# Substitutions in a minibinder against an ASCH domain-containing protein

The target was an ASCH domain-containing protein, or possibly one domain of it: MNQESLEYWNEYWKGKDKPQSVSAWQFGGDPDYIAQLVIDGIKTATCSGHIFYTLENIPLPTANDYSIILNGEDKPVAIIKTLEVTLTPMNEVTGEFAIAEGEGDRTYRYWWDAHEKFFRTELNAIGREFTENILLVCERFKLVDVR

The starting binder was a 93-residue helical minibinder: SILEALYIYLSGGFRSRLRFDAVKRLLRIFLSVLGKEVGLPREAEAMLKFKNEEQAAKALREYRKLMKEAIEKGMSPEEVFERVKEIYEKITA

Predicted starting complex, target first:
């Protein structure tokens, strides 16, 4: 975690019981644009392929964990708190969740098309087939602070 | 086209987290696909040696920008690969 993120984290928790752990990271794609969606309250959910957590032996995200959101220059811009983590087949993701991801025209059709293209590329590159029921790690979060 | 698929892949902004493991996976898949396309898979694989997470994250951002430029300007996969190599060398110098 870089120096600016550590300073922001300590400043935010000054005079409070600071959580023992936090991570700082960017959303993939266009991190400036997506960080702004979070700040504007448009994006309150995100998802990723569960298979890579398994293949890489990486722990799943945990409800009640805090994250520092970085912009495209690795500067901290916001703090979020994870509210919910579910494992959901892609074809069982609700329209409400797809809208909460906040991207594109904020429709289920856009969400599906974008995610199918992304996961197909990722899975095919490791010799795996995309299927409509691939398991996703679905996260809901709330904005805690804007720097 | 292969370049369009790679741009879409690197532009997957709906991914939850760019932890270092995710950054490494995105870079590995990007370089593998591009390297195979231009007939230089071993040279592409050699460009995964970063000193730290910050170098890798920077490379990912620069490659995403390059892919946008490549689509807009109609660059060839070979031209893109040469630019990727230049970016890697600059970042890891």
């Amino acid at each position: 975690m870089n120096q600016e993120s550590l300073e922001y984290w300590n400043e935010y928790w000054k005079g409070k019981d600071k959580p023992q752990s936090v991570s700082a990271w960017q959303f993939g794609g266009d991190p400036d644009y997506i960080a702004q969606l979070v700040i504007d309250g448009i994006k309150t959910a995100t998802c990723s392929g569960h298979i890579f957590y398994t293949l890489e032996n990486i722990p799943l995200p945990t409800a009640n964990d805090y994250s520092i959101i970085l912009n495209g220059e690795d500067k901290p811009v916001a703090i979020i708190k994870t509210l919910e983590v579910t494992l959901t087949p892609m074809n069982e993701v609700t329209g409400e969740f797809a809208i909460a991801e906040g991207e594109g025209d904020r429709t289920y059709r856009y969400w599906w098309d974008a995610h199918e293209k992304f996961f197909r590329t990722e899975l095919n590159a490791i010799g795996r087939e995309f299927t409509e029921n691939i398991l996703l790690v679905c996260e809901r979060f709330k904005l805690v602070d804007v720097r | 086209s292969i370049l369009e698929a790679l741009y879409i892949y690197l532009s997957g902004g709906f991914r939850s987290r760019l932890r270092f493991d995710a950054v490494k996976r995105l870079l590995r898949i990007f370089l593998s696909v591009l390297g195979k396309e231009v007939g230089l898979p071993r040279e592409a694989e050699a460009m995964l040696k970063f000193k730290n997470e910050e170098q890798a994250a920077k490379a990912l951002r620069e490659y995403r920008k390059l892919m946008k430029e490549a689509i807009e300007k109609g660059m060839s996969p070979e031209e893109v690969f040469e630019r990727v190599k230049e970016i890697y060398e600059k970042i890891t110098a």

The site on the target comprised a loop from A24 to G29, strand residues T46, S48 and E139, and a helical face around F118, with acidic residues such as E56 and D74 alongside. All structures were computed, and the binding changes describe how a prediction model rated each interface rather than any measurement.

Each mutant was made from the best design so far, called the parent, and compared with it. All substitutions were in the binder.

## R64->Y

R64, in helix 4, hydrogen-bonded to the backbone of target G29. The R64->Y change seemed to hurt predicted binding badly. The mutant could not be placed reliably on the target, leaving no contacts to explain the result.

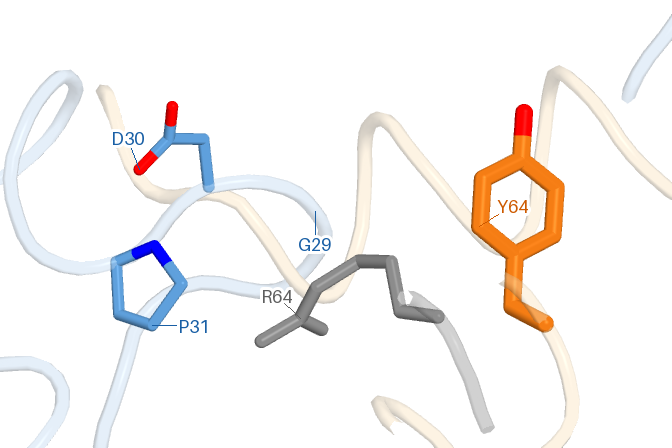
R64->Y laid onto the parent's pose near target G29, D30 and P31, with the old side chain gray, the new one orange and target residues blue. Throughout, dashed lines are the polar contacts of just the one model drawn; the discussion ignores those that don't recur across predictions.

## S16->M, R17->P and A57->R

In the binder's loop, S16 touched target T46 and E139, while R17 lay against target W25 and formed a salt bridge with E139. A57, in helix 4, had no steady partner. In this mutant, the binder's modelled hold on the target was much stronger, and it became the parent.

M16 reached target S48 and F118 and bonded backbone to backbone with G28. P17 rested on target W25 and T46, and R57 engaged target A24 and W25. Binder S11 and R15 also gained backbone bonds. Proline may have set the loop's shape for this pairing, but the three contributions were not separated.

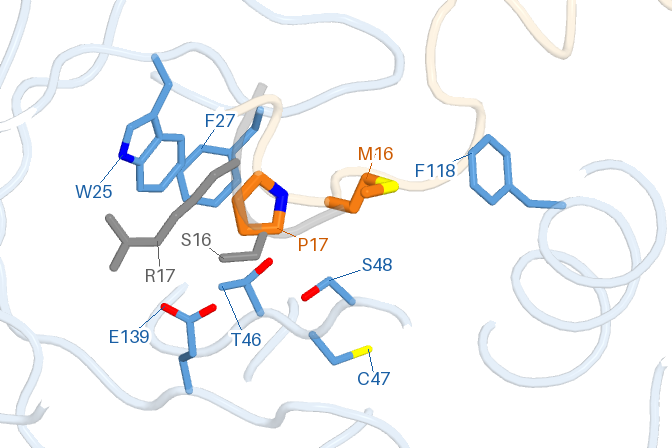
S16->M and R17->P beside target W25, T46, S48, F118 and E139.

## L18->R and R57->M

L18 paired its backbone with target Q26 and lay along Q26 to G28, while R57 contacted target A24 and W25. Predicted binding by the mutant trailed far behind that of the parent. Both new residues merely rested against target Q26, and the backbone pairing at binder positions 15 and 18 disappeared, suggesting that the loop had slipped.

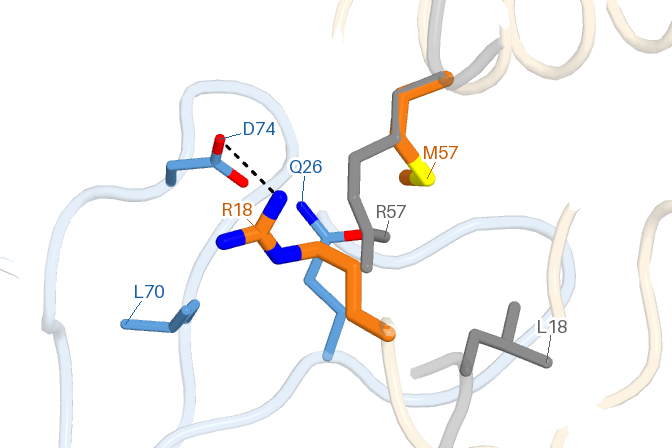
L18->R and R57->M near target Q26, L70 and D74, with the parent laid onto the new pose.

## Y9->L and R19->H

Y9, in helix 1, leaned on target F118, T121 and E122. Loop residue R19 contacted target W25, Y53 and P61 and formed a salt bridge with E139. When the pair was modelled, the complex was destabilized. L9 had no steady contact, and H19 only grazed target W25 and Y53. Either shorter side chain could have lacked the necessary reach.

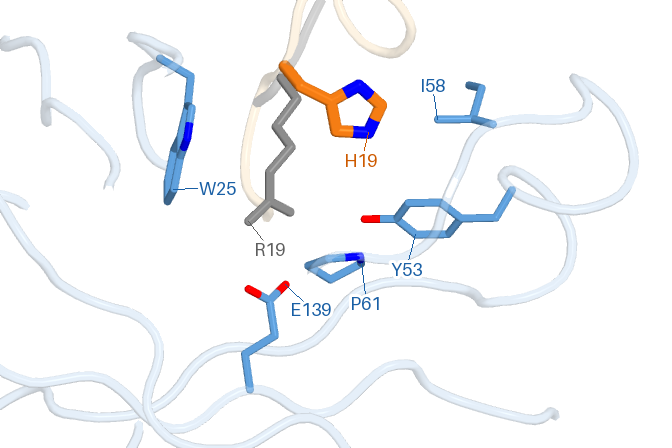
R19->H among target W25, Y53, P61 and E139.

## R19->M

Here R19, with its polar links to target Y53 and E139, was replaced alone. R19->M made predicted binding much weaker. M19 retained only target W25, and binder R15 lost its backbone bond to target G28. The position probably needed arginine's charged, hydrogen-bonding tip as well as a long stem.

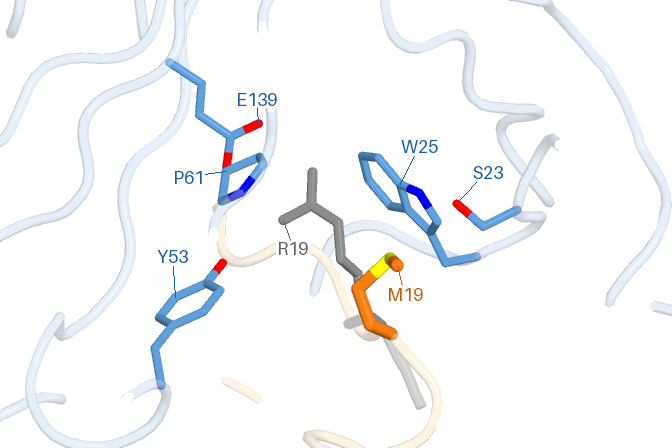
R19->M near target W25, Y53 and E139.

## R15->M and R64->T

Loop residue R15 made backbone bonds to target G28 and T46, touched I34 and paired with E103. R64 hydrogen-bonded to target Q26. Together, the substitutions kept predicted affinity about unchanged, and the parent was retained.

M15 still met target T46 and E103, T64 lost contact, and binder R57 switched to a salt bridge with target D74. Neither replaced arginine appeared essential, although the new bridge may have compensated.

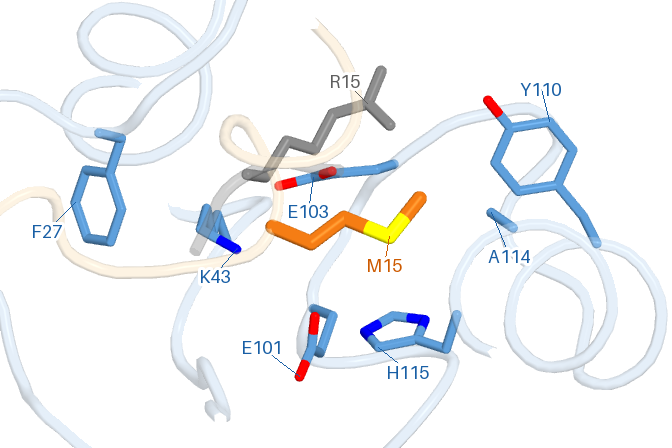
R15->M near target K43, E101, E103 and H115.

## M16->S and P17->I

M16 contacted target G28, S48 and F118, and P17 sat against target W25 and T46. The double change seemed to hurt greatly in the prediction. S16 barely reached the target and lacked the backbone bond to it, while I17 kept only target W25. Losing methionine's bulk, proline's rigidity or both may have loosened the loop.

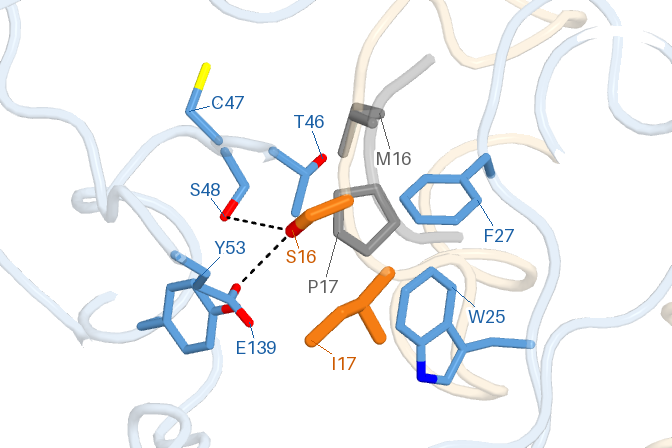
M16->S and P17->I beside target W25, F27, T46 and S48.

## G12->S, L26->E and I29->F

Loop residue G12 skimmed target G28, G29 and F118. In helix 2, L26 brushed target F118 and I29 touched target A125. In this mutant, the binder's computed hold was far weaker.

S12 grazed target G29, F29 kept target A125, and E26 found no partner. Binder S11 and R15 lost their backbone pairing. Serine may have distorted the turn, or glutamate may have suited this acidic site poorly.

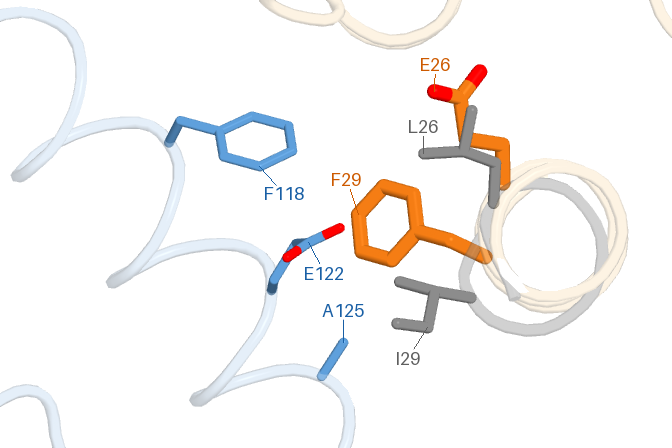
I29->F and L26->E facing target F118, E122 and A125.

## F14->P and R19->H

Loop residue F14 lay against target A114 and F118, while R19 linked target W25, Y53, P61 and E139. Predicted binding by the mutant resembled that of the parent, which stayed in place. P14 added target H115, whereas H19 held only target W25, so a gain and a loss may have cancelled.

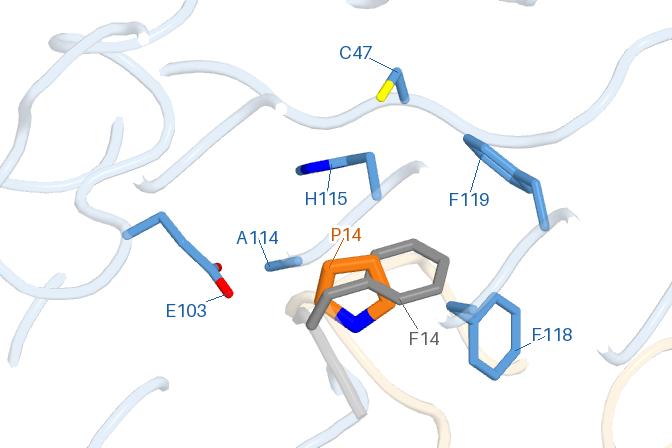
F14->P beside target A114, H115 and F118.

## F14->L, R15->K and L18->Y

F14 touched target A114 and F118, R15 paired with target E103, and L18 covered target Q26 to G28. When these substitutions were modelled, the complex was less stable.

L14 met target H115 and F118. K15 kept the salt bridge and added bonds to target K43 and G102, but lost the backbone bond to G28. Y18 kept its backbone bond but packed only against target G28. The added polar contacts apparently could not offset a poorer fit along the target loop.

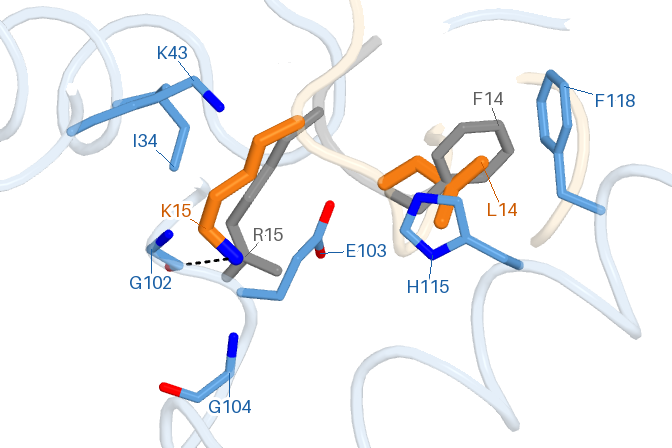
R15->K and F14->L among target I34, K43, E103, H115 and F118.

## P17->T

P17 rested on target W25 and T46. P17->T made computed binding far weaker. T17 kept both contacts and added target F27, but binder R15 lost target G28 and I34, and binder R19 lost target Y53. These losses elsewhere suggested that proline's ring mattered chiefly by constraining the loop.

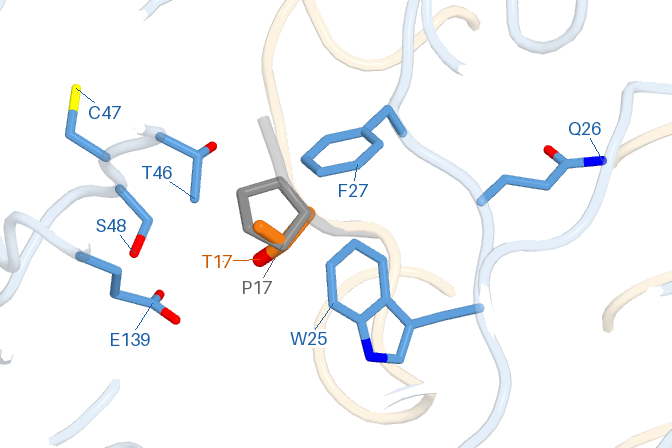
P17->T near target W25, F27 and T46.

## R25->L and L26->W

R25, in helix 2, lay on target F52 and formed salt bridges with E56 and E122. L26 lightly touched target F118. The pair lowered predicted affinity sharply. L25 packed against target F52 and E56 without either bridge, and W26 only brushed target E122. Lost charge pairing was a likely cause, though tryptophan's bulk could have contributed.

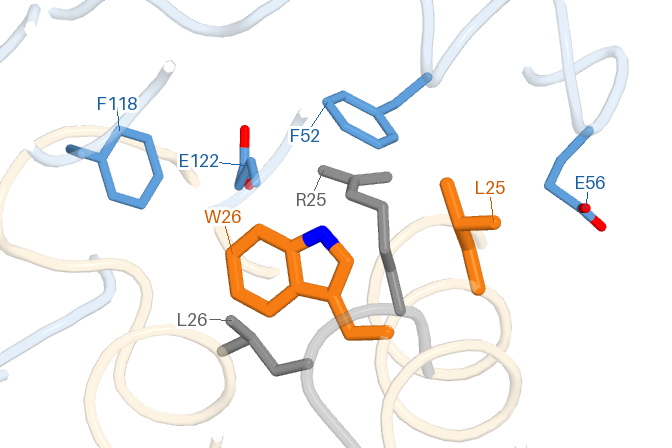
R25->L and L26->W facing target F52, E56, F118 and E122.

## F14->P

F14, against target A114 and F118, was now replaced alone. The change seemed to help predicted binding greatly, and this mutant became the parent.

P14 again added target H115, while binder Y9 and R15 gained hydrogen bonds to target E122 and K43, respectively. The compact ring probably fitted the target helix while stiffening the binder loop. The result also implied that R19->H had masked this benefit earlier.

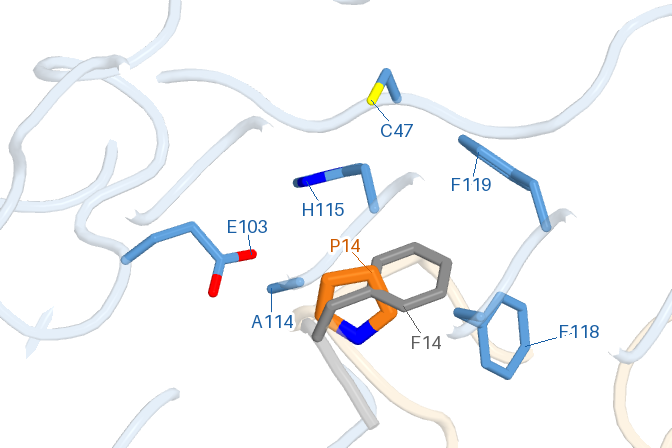
F14->P near target A114, H115, F118 and F119.

## M16->S

M16 packed against target S48 and F118 and paired its backbone with G28. In the M16->S mutant, the binder's predicted hold was essentially unchanged, and methionine was kept. S16 lost the packing but preserved the backbone bond, which seemed the more important interaction with prolines at binder positions 14 and 17.

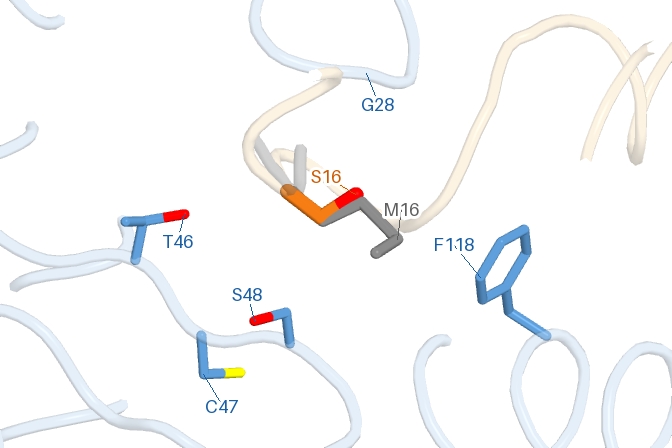
M16->S beside target G28, S48 and F118.

## Y9->I and R15->G

Y9 contacted target F118, T121 and E122. R15 touched target I34 and G102, paired with E103, and made backbone bonds to G28, K43 and T46. Predicted binding by the mutant surpassed that of the parent, and both substitutions were carried forward.

G15 preserved those backbone bonds without a side chain. I9 touched only target T121, but binder I8 gained target F118 and T121. Smaller residues may have let the binder settle better, though neither substitution was tested alone.

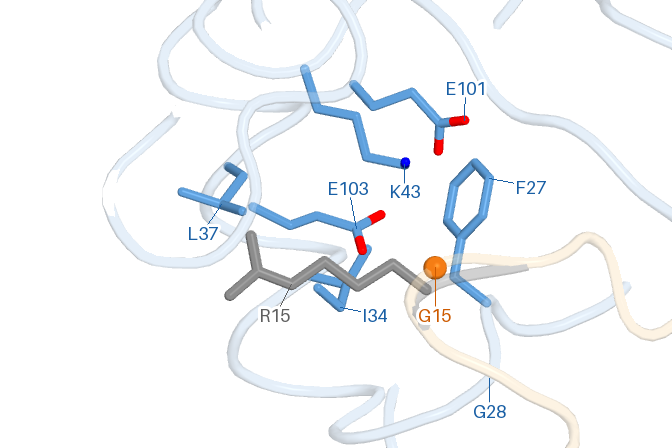
R15->G near target G28, I34, K43 and E103.

## M16->Y, L18->T and R61->N

M16 now lay against target H115, F118 and F119, and L18 along target Q26 to G28. R61, in helix 4, touched target E73 and paired with D74. When the three were modelled together, the complex was destabilized.

Y16 met target S48 and F118, T18 kept its backbone bond but lost leucine's packing, and N61 hydrogen-bonded to target Q26 and D74. Reduced nonpolar contact or the missing salt bridge could have been responsible.

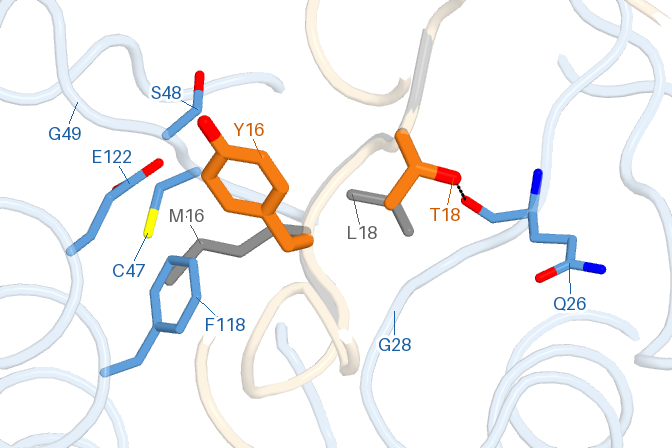
M16->Y and L18->T among target Q26, G28, S48 and F118.

## G15->L

G15 bonded through its backbone to target G28, K43 and T46. G15->L made predicted binding weaker. L15 added packing against target I34, K43, E101 and E103 but lost the bond to K43, and binder M16 left target H115 and F119. In this parent, a bulky side chain probably nudged the loop out of position.

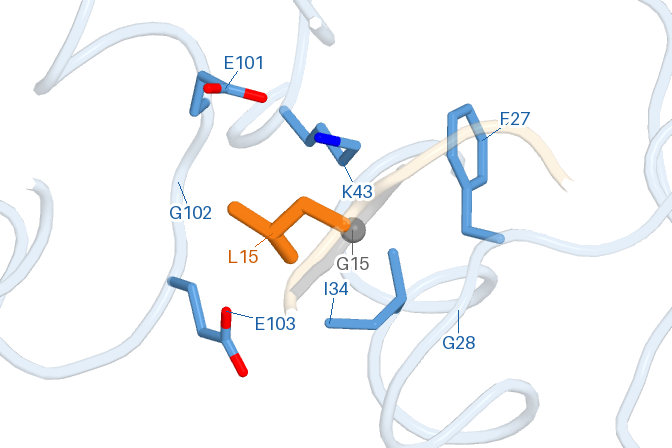
G15->L beside target I34, K43, E101 and E103.

## The resulting design and the target's preferences

The best design carried Y9->I, F14->P, R15->G, S16->M, R17->P and A57->R, and was predicted to bind far better than the start: SILEALYIILSGGPGMPLRFDAVKRLLRIFLSVLGKEVGLPREAEAMLKFKNEEQARKALREYRKLMKEAIEKGMSPEEVFERVKEIYEKITA

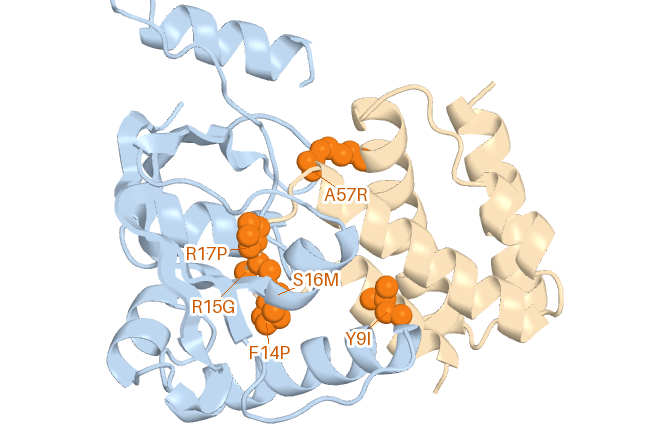
The whole complex, with the target pale blue, the binder pale orange and side chains that differ from the start as orange spheres.

The predictions favored a binder loop whose backbone paired with target Q26, G28 and G29. Proline at binder positions 14 and 17 and arginine at 19, opposite target E139, had the clearest support from single substitutions. Glycine did better than leucine at 15, and position 16 accepted methionine or serine once both prolines were present.

Combined substitutions gave less direct support for binder L18 along the target loop, R25 near target E56 and E122, and R57 and R61 near target W25 and D74. The predictions disfavored replacing binder P17, removing the charge at 19, or placing tyrosine at 64. Extra side-chain contacts tended not to pay when they cost the loop its backbone bonds.